Student: The target is aryl-sulfate sulfotransferase from Micavibrio sp., possibly a single domain of it: MIKRSVNIQGHATSITLEEEFWHILKAISKKTKRPIRQIVAELDEKKAPEDNLSSAIRVFVLKSVQDGSLD

The starting nanobody, numbered sequentially along its chain, is: QVQLVESGGGSVQAGGSLRLSCAASGTTSRILVMGWFRQAPGKEREGVAALGTISLSTYYADSVKGRFTVSLDNAKNTVYLQMNSLKPEDTALYYCAASTGYSLKEAMAGDVDYWGQGTQVTVSA

Structure prediction before any mutation:
Amino acid sequence: MIKRSVNIQGHATSITLEEEFWHILKAISKKTKRPIRQIVAELDEKKAPEDNLSSAIRVFVLKSVQDGSLD
Amino acid sequence: QVQLVESGGGSVQAGGSLRLSCAASGTTSRILVMGWFRQAPGKEREGVAALGTISLSTYYADSVKGRFTVSLDNAKNTVYLQMNSLKPEDTALYYCAASTGYSLKEAMAGDVDYWGQGTQVTVSA
């Protein structure tokens, strides 16, 4: 479990993810040439209002891998 | 609600190219997948190509790989389909589609929240 502070639209948000999810999120960031904070901010905006942000990130990462996005 | 408006359809000879556009408007903030389906007369509607709005990952049906390219302008909420090396079997009504789900493959299997009206593509021998 790794906790990191991510700045989203001017305020710090704490995000706790397993190291494996951070690694894949970094890989997506590199591939898309977008910083992790931008990807996280977009997920926060697009997730269902009742969803937890860390959970939305995990589902996003899971589905990205299942879709073959990092192959 | 989300409205999807396709444009760019038309008639071309085999080997030609067309570029389709689909602009999304309305409450588009939760769209995670945008893509294209097509339906030829007498056939089932099939997923053609899609792109994740965050991941920028792409999906292509095997029948179009290497010939079609999907792209996205996030600032305009507009998805494009560049269709090259067109064949008569590409003749179909092409639909823009959008999903609030996370998966490209699930969306292209039909898990779609919003549909466009369709734009006709006709490829002559």

Tutor: Every structure and binding effect here is a prediction, not a measurement.

Student: Does T28I, in the binder's CDR1, compromise recognition of the target?

Tutor: No, predicted recognition is about the same. The binder's Thr28 only grazes the target's Lys46, and isoleucine does likewise. The extra hydrophobicity apparently finds little to cover, so the starting design remains the current lead.

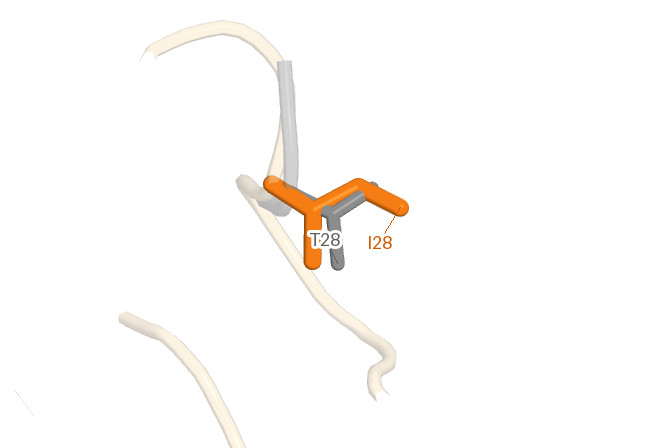
T28I, with the old side chain gray and the new one orange; target residues, blue in these close-ups, are too distant to be drawn here. Only one of the repeated predictions is pictured each time, with dashes for its possible hydrogen bonds; the text goes by what most predictions agree on, which may be fewer bonds.

Student: Is R30N, also in CDR1, bad news for binding?

Tutor: Yes, predicted binding is weaker. The binder's Arg30 rests against Ala48 in a target loop, whereas asparagine only brushes the target's Lys46. The shorter side chain probably cannot reach as far along that loop.

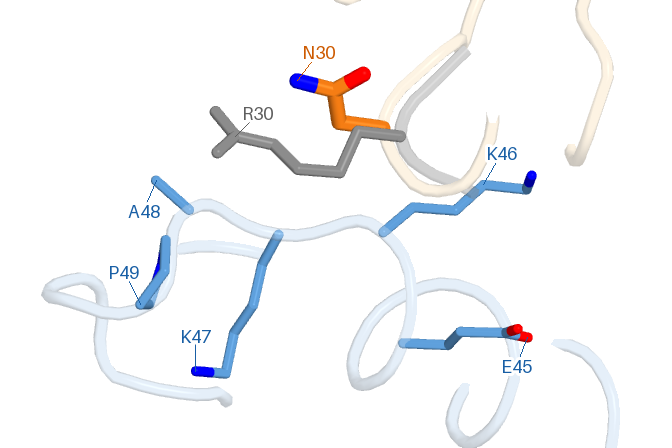
R30N beside target residues Glu45 to Pro49.

Student: Summarise the binding consequence of S103R in CDR3.

Tutor: Greatly reduced binding is predicted. The binder's Ser103 sits against Lys63 and hydrogen-bonds to Asp67, both on a target helix. Arginine could in principle pair with Asp67, but this mutant has no reliable pose. It may be too bulky, or be repelled by Lys63.

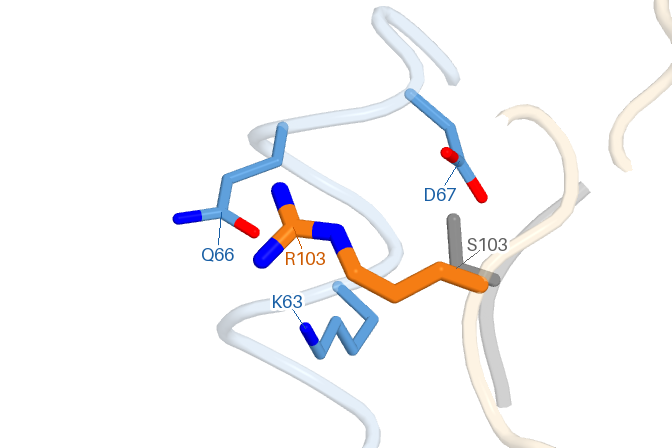
S103R overlaid on the current lead's pose, near target Lys63, Gln66 and Asp67.

Student: Does S103H compromise recognition?

Tutor: Yes, predicted recognition is severely compromised, and the binder's placement is again uncertain. Histidine can hydrogen-bond and is usually neutral, so charge alone is unlikely to explain both results. Serine's small size and well-placed hydroxyl seem to suit the space beside the target's Asp67.

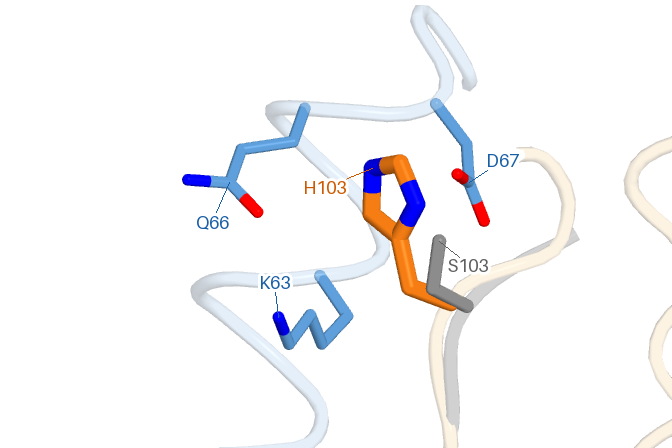
S103H near target Lys63, Gln66 and Asp67.

Student: Is Y102N, next door in CDR3, bad news?

Tutor: Yes, very bad news for predicted binding. The binder's Tyr102 lies across the target's Val59, Phe60 and Lys63, offering a broad ring to a largely nonpolar helical surface. With asparagine, no dependable pose emerges. A small polar amide presumably cannot cover that patch.

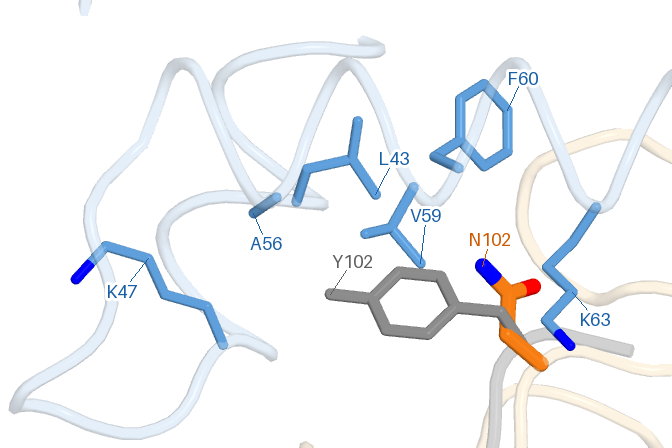
Y102N among target residues including Leu43, Val59, Phe60 and Lys63.

Student: Summarise the binding consequence of R30L.

Tutor: Reduced binding is expected. Where the binder's Arg30 meets the target's Ala48, leucine leaves the pose unresolved. Both a polar and a hydrophobic replacement fall short, suggesting that arginine's length or charge matters. The current lead keeps it.

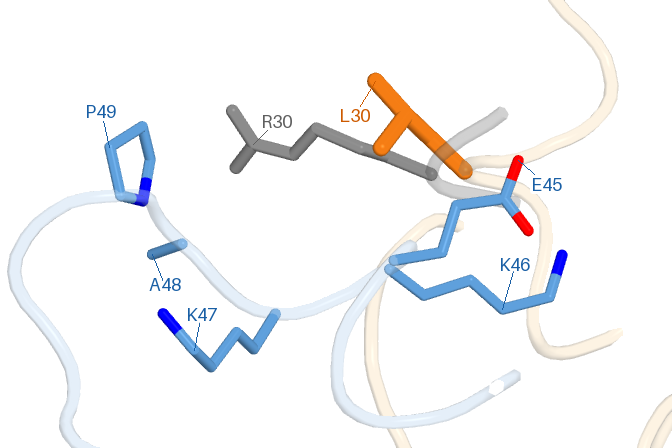
R30L beside target residues Glu45 to Pro49.

Student: Does E106S, in CDR3, compromise recognition?

Tutor: Yes, modelled recognition suffers. The binder's Glu106 forms a salt bridge with the target's Lys63, while serine makes no lasting contact. The binder's Ser103 and Lys105 also lose their hydrogen bonds to the target's Asp67, and Lys105 its packing there. The charge pair may therefore steady this whole stretch of CDR3.

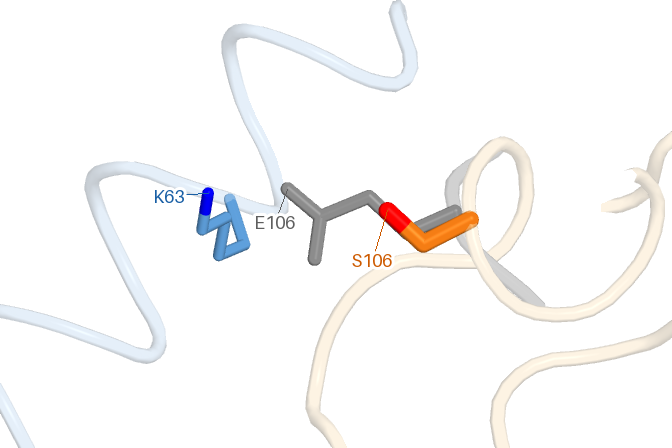
E106S with target Lys63.

Student: Is I54F, in CDR2, bad news?

Tutor: Yes, predicted binding drops sharply. The binder's Ile54 nestles among the target's Glu42, Leu43, Lys46 and Phe60, and its backbone hydrogen-bonds to the target's Arg34. Phenylalanine is also hydrophobic, yet yields no trustworthy pose. Its rigid ring is probably the wrong size or shape for that niche.

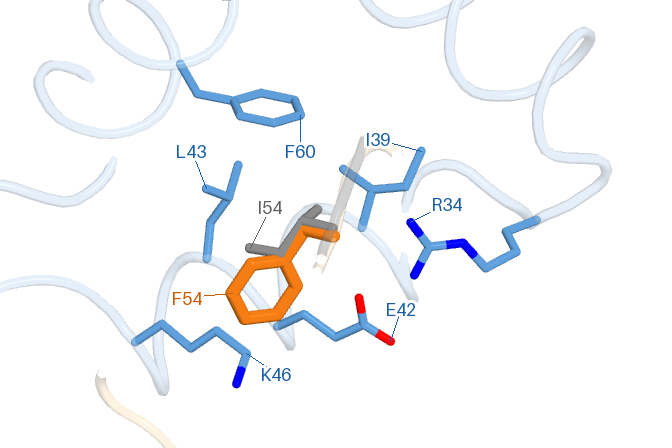
I54F overlaid on the current lead's pose, among target residues including Glu42, Leu43, Lys46 and Phe60.

Student: Summarise the binding consequence of T53G, one position earlier.

Tutor: Essentially unaltered binding is predicted. The binder's Thr53 skims the target's Glu42 and Lys46, while glycine skims Arg34 and Glu42. The binder's Tyr102 gains packing on the target's Leu43, without clear benefit. The threonine side chain seems to contribute little here, and the mutation is not kept.

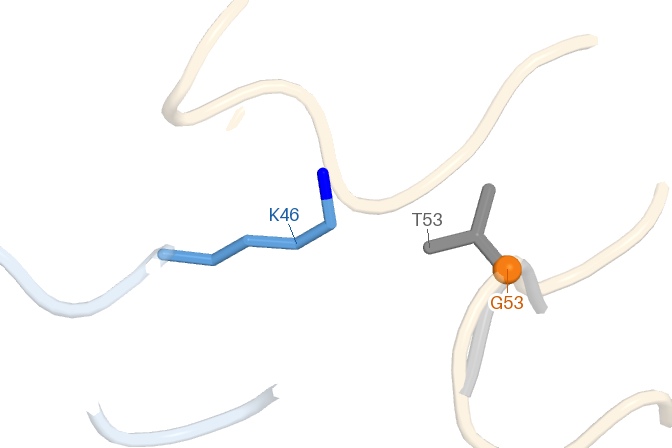
T53G with target Lys46.

Student: Does I31N, in CDR1, compromise recognition?

Tutor: Yes, computed recognition declines. The binder's Ile31 has only glancing contact with the target's Lys46, yet the asparagine mutant cannot be placed reliably. So faint a contact doesn't explain the loss, though isoleucine might help hold the binder's own loop in shape.

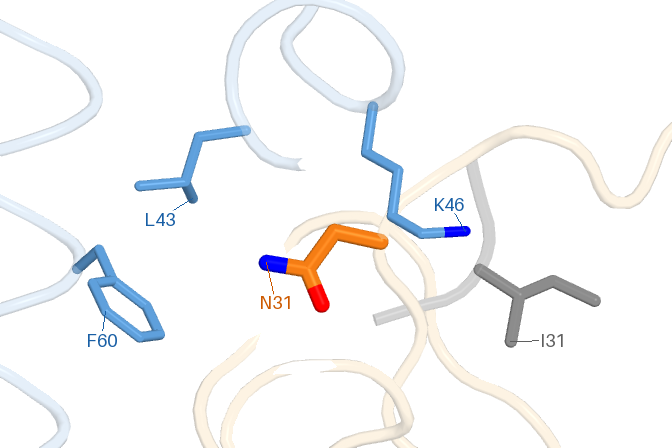
I31N overlaid on the current lead's pose, near target Leu43, Lys46 and Phe60.

Student: Is L32K, the next residue in CDR1, bad news?

Tutor: No, it's good news in the predictions, and this mutant becomes the current lead. The binder's Leu32 lies against the target's Lys46. Lysine preserves that packing and adds a hydrogen bond to the Lys46 backbone, which plausibly outweighs bringing like charges together. The binder's Tyr102 also picks up the target's Leu43, although that brought no clear benefit with T53G.

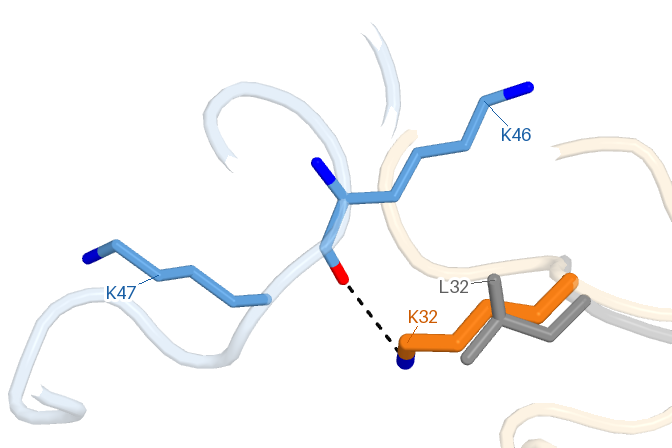
L32K beside target Lys46 and Lys47.

Student: Summarise the binding consequence of adding S57R in CDR2.

Tutor: Much weaker binding is predicted. In the current lead, the binder's Ser57 hardly reaches the target's Thr32 and Ser69. Arginine packs against Ser69, while the binder's Arg30 gains contact with target Pro49, and its Lys105 a hydrogen bond to the target's Gln66 backbone. These gains don't explain the drop, and they show that added contacts need not mean a better design.

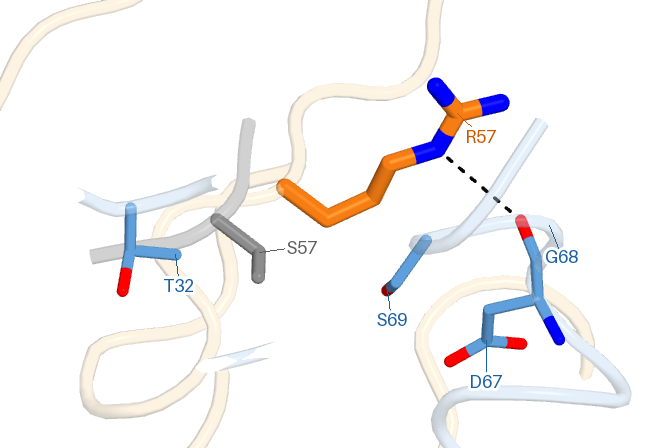
S57R near target Thr32, Asp67, Gly68 and Ser69.

Student: Does S103P compromise recognition?

Tutor: Yes, predicted recognition is badly compromised, with no settled pose. Proline is compact, but lacks the hydroxyl that the binder's Ser103 can offer the target's Asp67, and it constrains the backbone. Alongside arginine and histidine, this suggests the position needs a small hydrogen-bond donor.

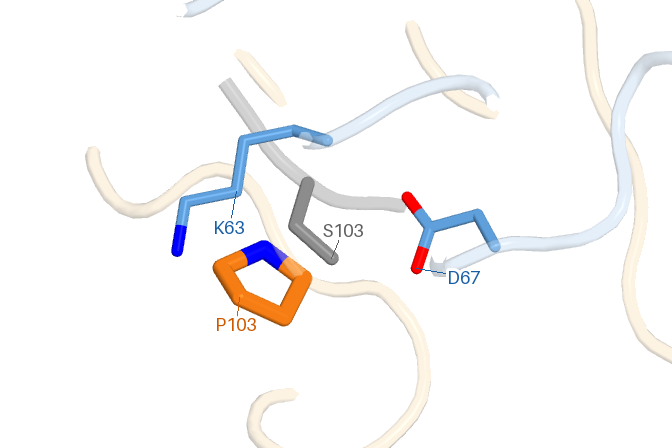
S103P near target Lys63 and Asp67.

Student: Is S55P, in CDR2, bad news?

Tutor: Yes, modelled binding is far weaker. In the current lead, the binder's Ser55 contacts the target's Ile39 and Phe60 and makes a backbone hydrogen bond to the target's Thr32. The proline mutant has no convincing pose. Proline lacks a backbone NH and restricts the loop's shape, and either could disturb this fit.

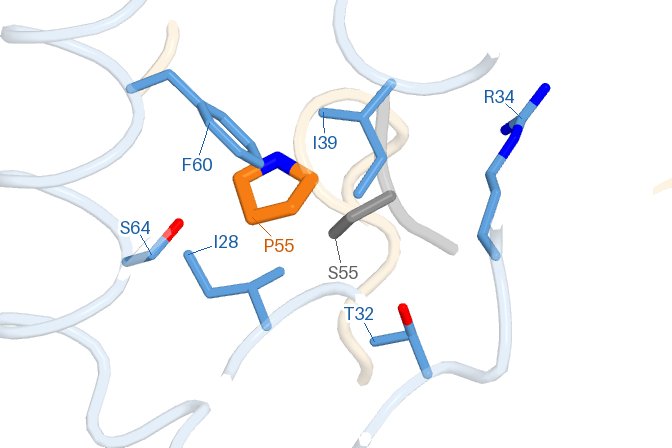
S55P overlaid on the current lead's pose, among target residues including Thr32, Ile39 and Phe60.

Student: Summarise the binding consequence of S55A.

Tutor: Enhanced binding is predicted, so S55A joins L32K in the current lead. Alanine retains the backbone hydrogen bond to the target's Thr32 and the packing on Ile39, though not on Phe60. No new contact explains the gain, but a methyl group may suit these nonpolar surroundings better than serine's hydroxyl.

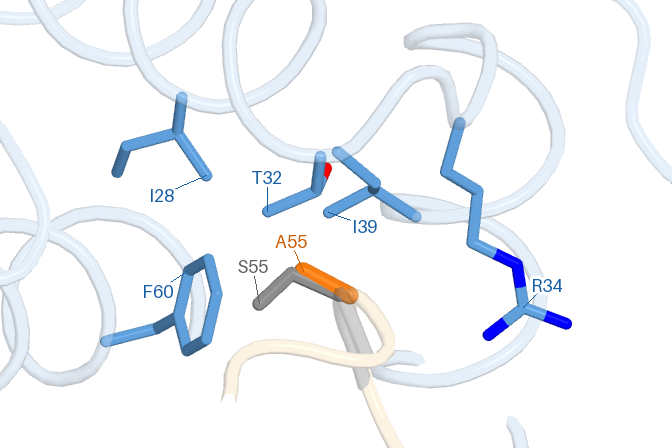
S55A among target Ile28, Thr32, Arg34, Ile39 and Phe60.

Student: Does S57F compromise recognition?

Tutor: No, predicted recognition improves, and S57F is carried forward too. Where the binder's Ser57 makes only faint contact, phenylalanine packs against the target's Ile28, Lys31, Thr32 and Ser69. There are costs: the binder's Thr53 loses a backbone hydrogen bond to target Arg34, and Ala55 loses its bond to target Thr32 and its packing on Ile39. The ring's coverage apparently compensates. Given arginine's result, nonpolar surface seems to matter more than bulk alone.

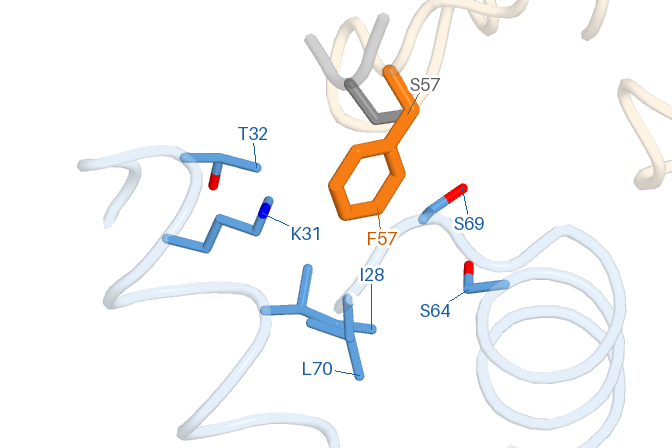
S57F among target residues including Ile28, Lys31, Thr32 and Ser69.

Student: Is K105R, in CDR3, bad news?

Tutor: No, neither good nor bad for predicted binding. Lysine and arginine both lie against the target's Asp67 and hydrogen-bond to it through their backbone, a bond that needs no particular side chain. The binder's Leu104 gains packing on Asp67 without evident advantage, so the current lead keeps Lys105.

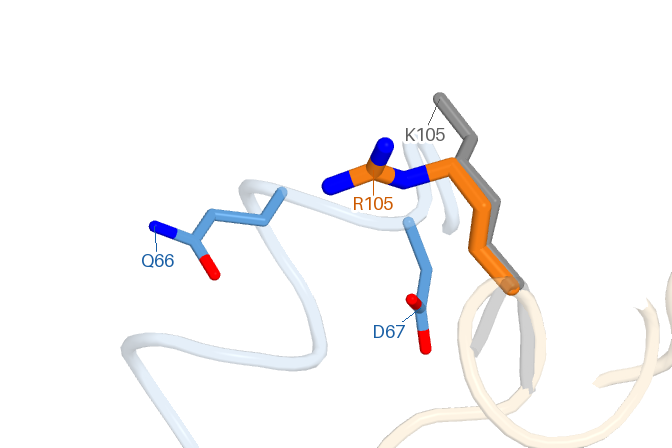
K105R beside target Gln66 and Asp67.

Student: Summarise the binding consequence of A55M.

Tutor: Reduced binding is expected, so alanine stays. The binder's Ala55 now rests on the target's Phe60, and methionine also reaches target Ile28, Thr32, Arg34 and Ile39. The binder's Leu104 gains packing on target Asp67, but its Thr53 loses a hydrogen bond to target Lys46. The longer side chain may crowd the site and nudge CDR2 out of place.

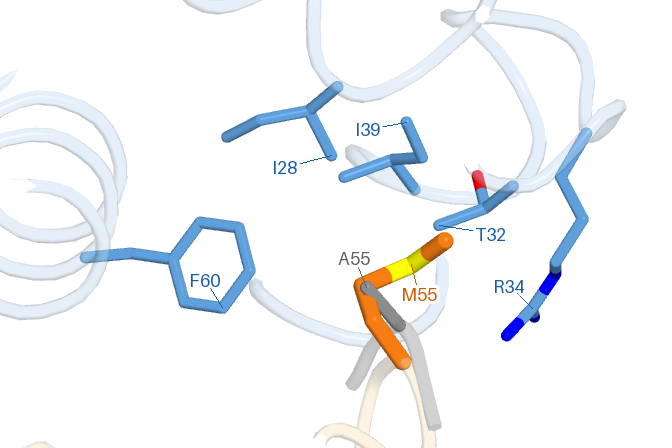
A55M among target Ile28, Thr32, Arg34, Ile39 and Phe60.

Student: Does I54W compromise recognition?

Tutor: Yes, predicted recognition falls steeply. The binder's Ile54 still sits among the target's Glu42, Leu43, Lys46 and Phe60, whereas tryptophan gives no credible pose. As with phenylalanine, the likely explanation is that this niche fits a compact branched side chain better than an aromatic ring.

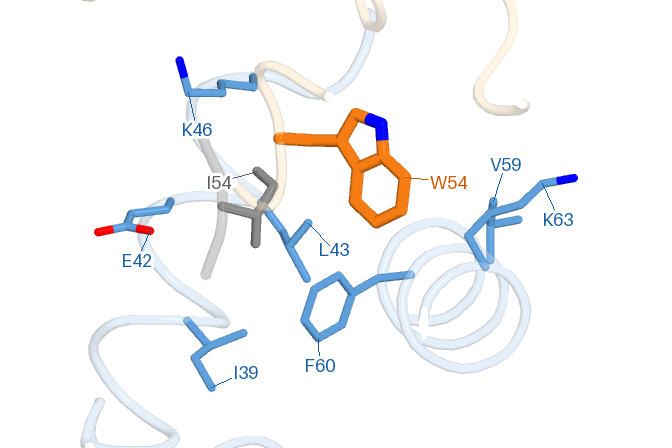
I54W among target residues including Glu42, Leu43, Lys46 and Phe60.

Student: Which design comes out best overall?

Tutor: The one carrying L32K, S55A and S57F. It is predicted to bind far better than the starting design, with a confidently modelled interface: QVQLVESGGGSVQAGGSLRLSCAASGTTSRIKVMGWFRQAPGKEREGVAALGTIALFTYYADSVKGRFTVSLDNAKNTVYLQMNSLKPEDTALYYCAASTGYSLKEAMAGDVDYWGQGTQVTVSA

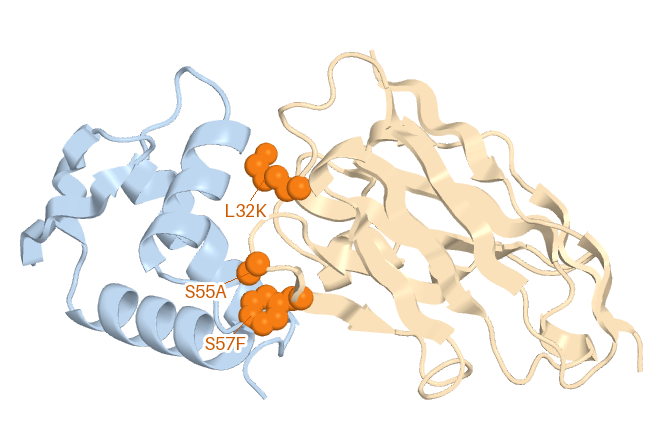
The final complex, with the target pale blue, the binder pale orange and the side chains that differ from the start as orange spheres.

Student: What does this target want from a binder?

Tutor: The predictions favor well-fitted nonpolar side chains on its helices. On the binder, that means branched Ile54 against target Leu43 and Phe60, aromatic Tyr102 across Leu43, Val59, Phe60 and Lys63, small Ala55 beside Phe60, and the Phe57 ring over Ile28, Lys31, Thr32 and Ser69.

They also favor specific polar partners. The binder's Glu106 pairs with target Lys63, while its small Ser103 and the backbones of Leu104 and Lys105 hydrogen-bond to target Asp67. In CDR1, Lys32 reaches the target's Lys46 backbone, and long Arg30 meets its Ala48. Binder positions 28, 53 and 105 tolerate the replacements tried, without clear gain.

On the binder, the predictions argue against aromatic rings at 54, proline or bulky side chains at 55 and 103, arginine at 57, asparagine at 31 or 102, shortening Arg30, and removing the negative charge at 106.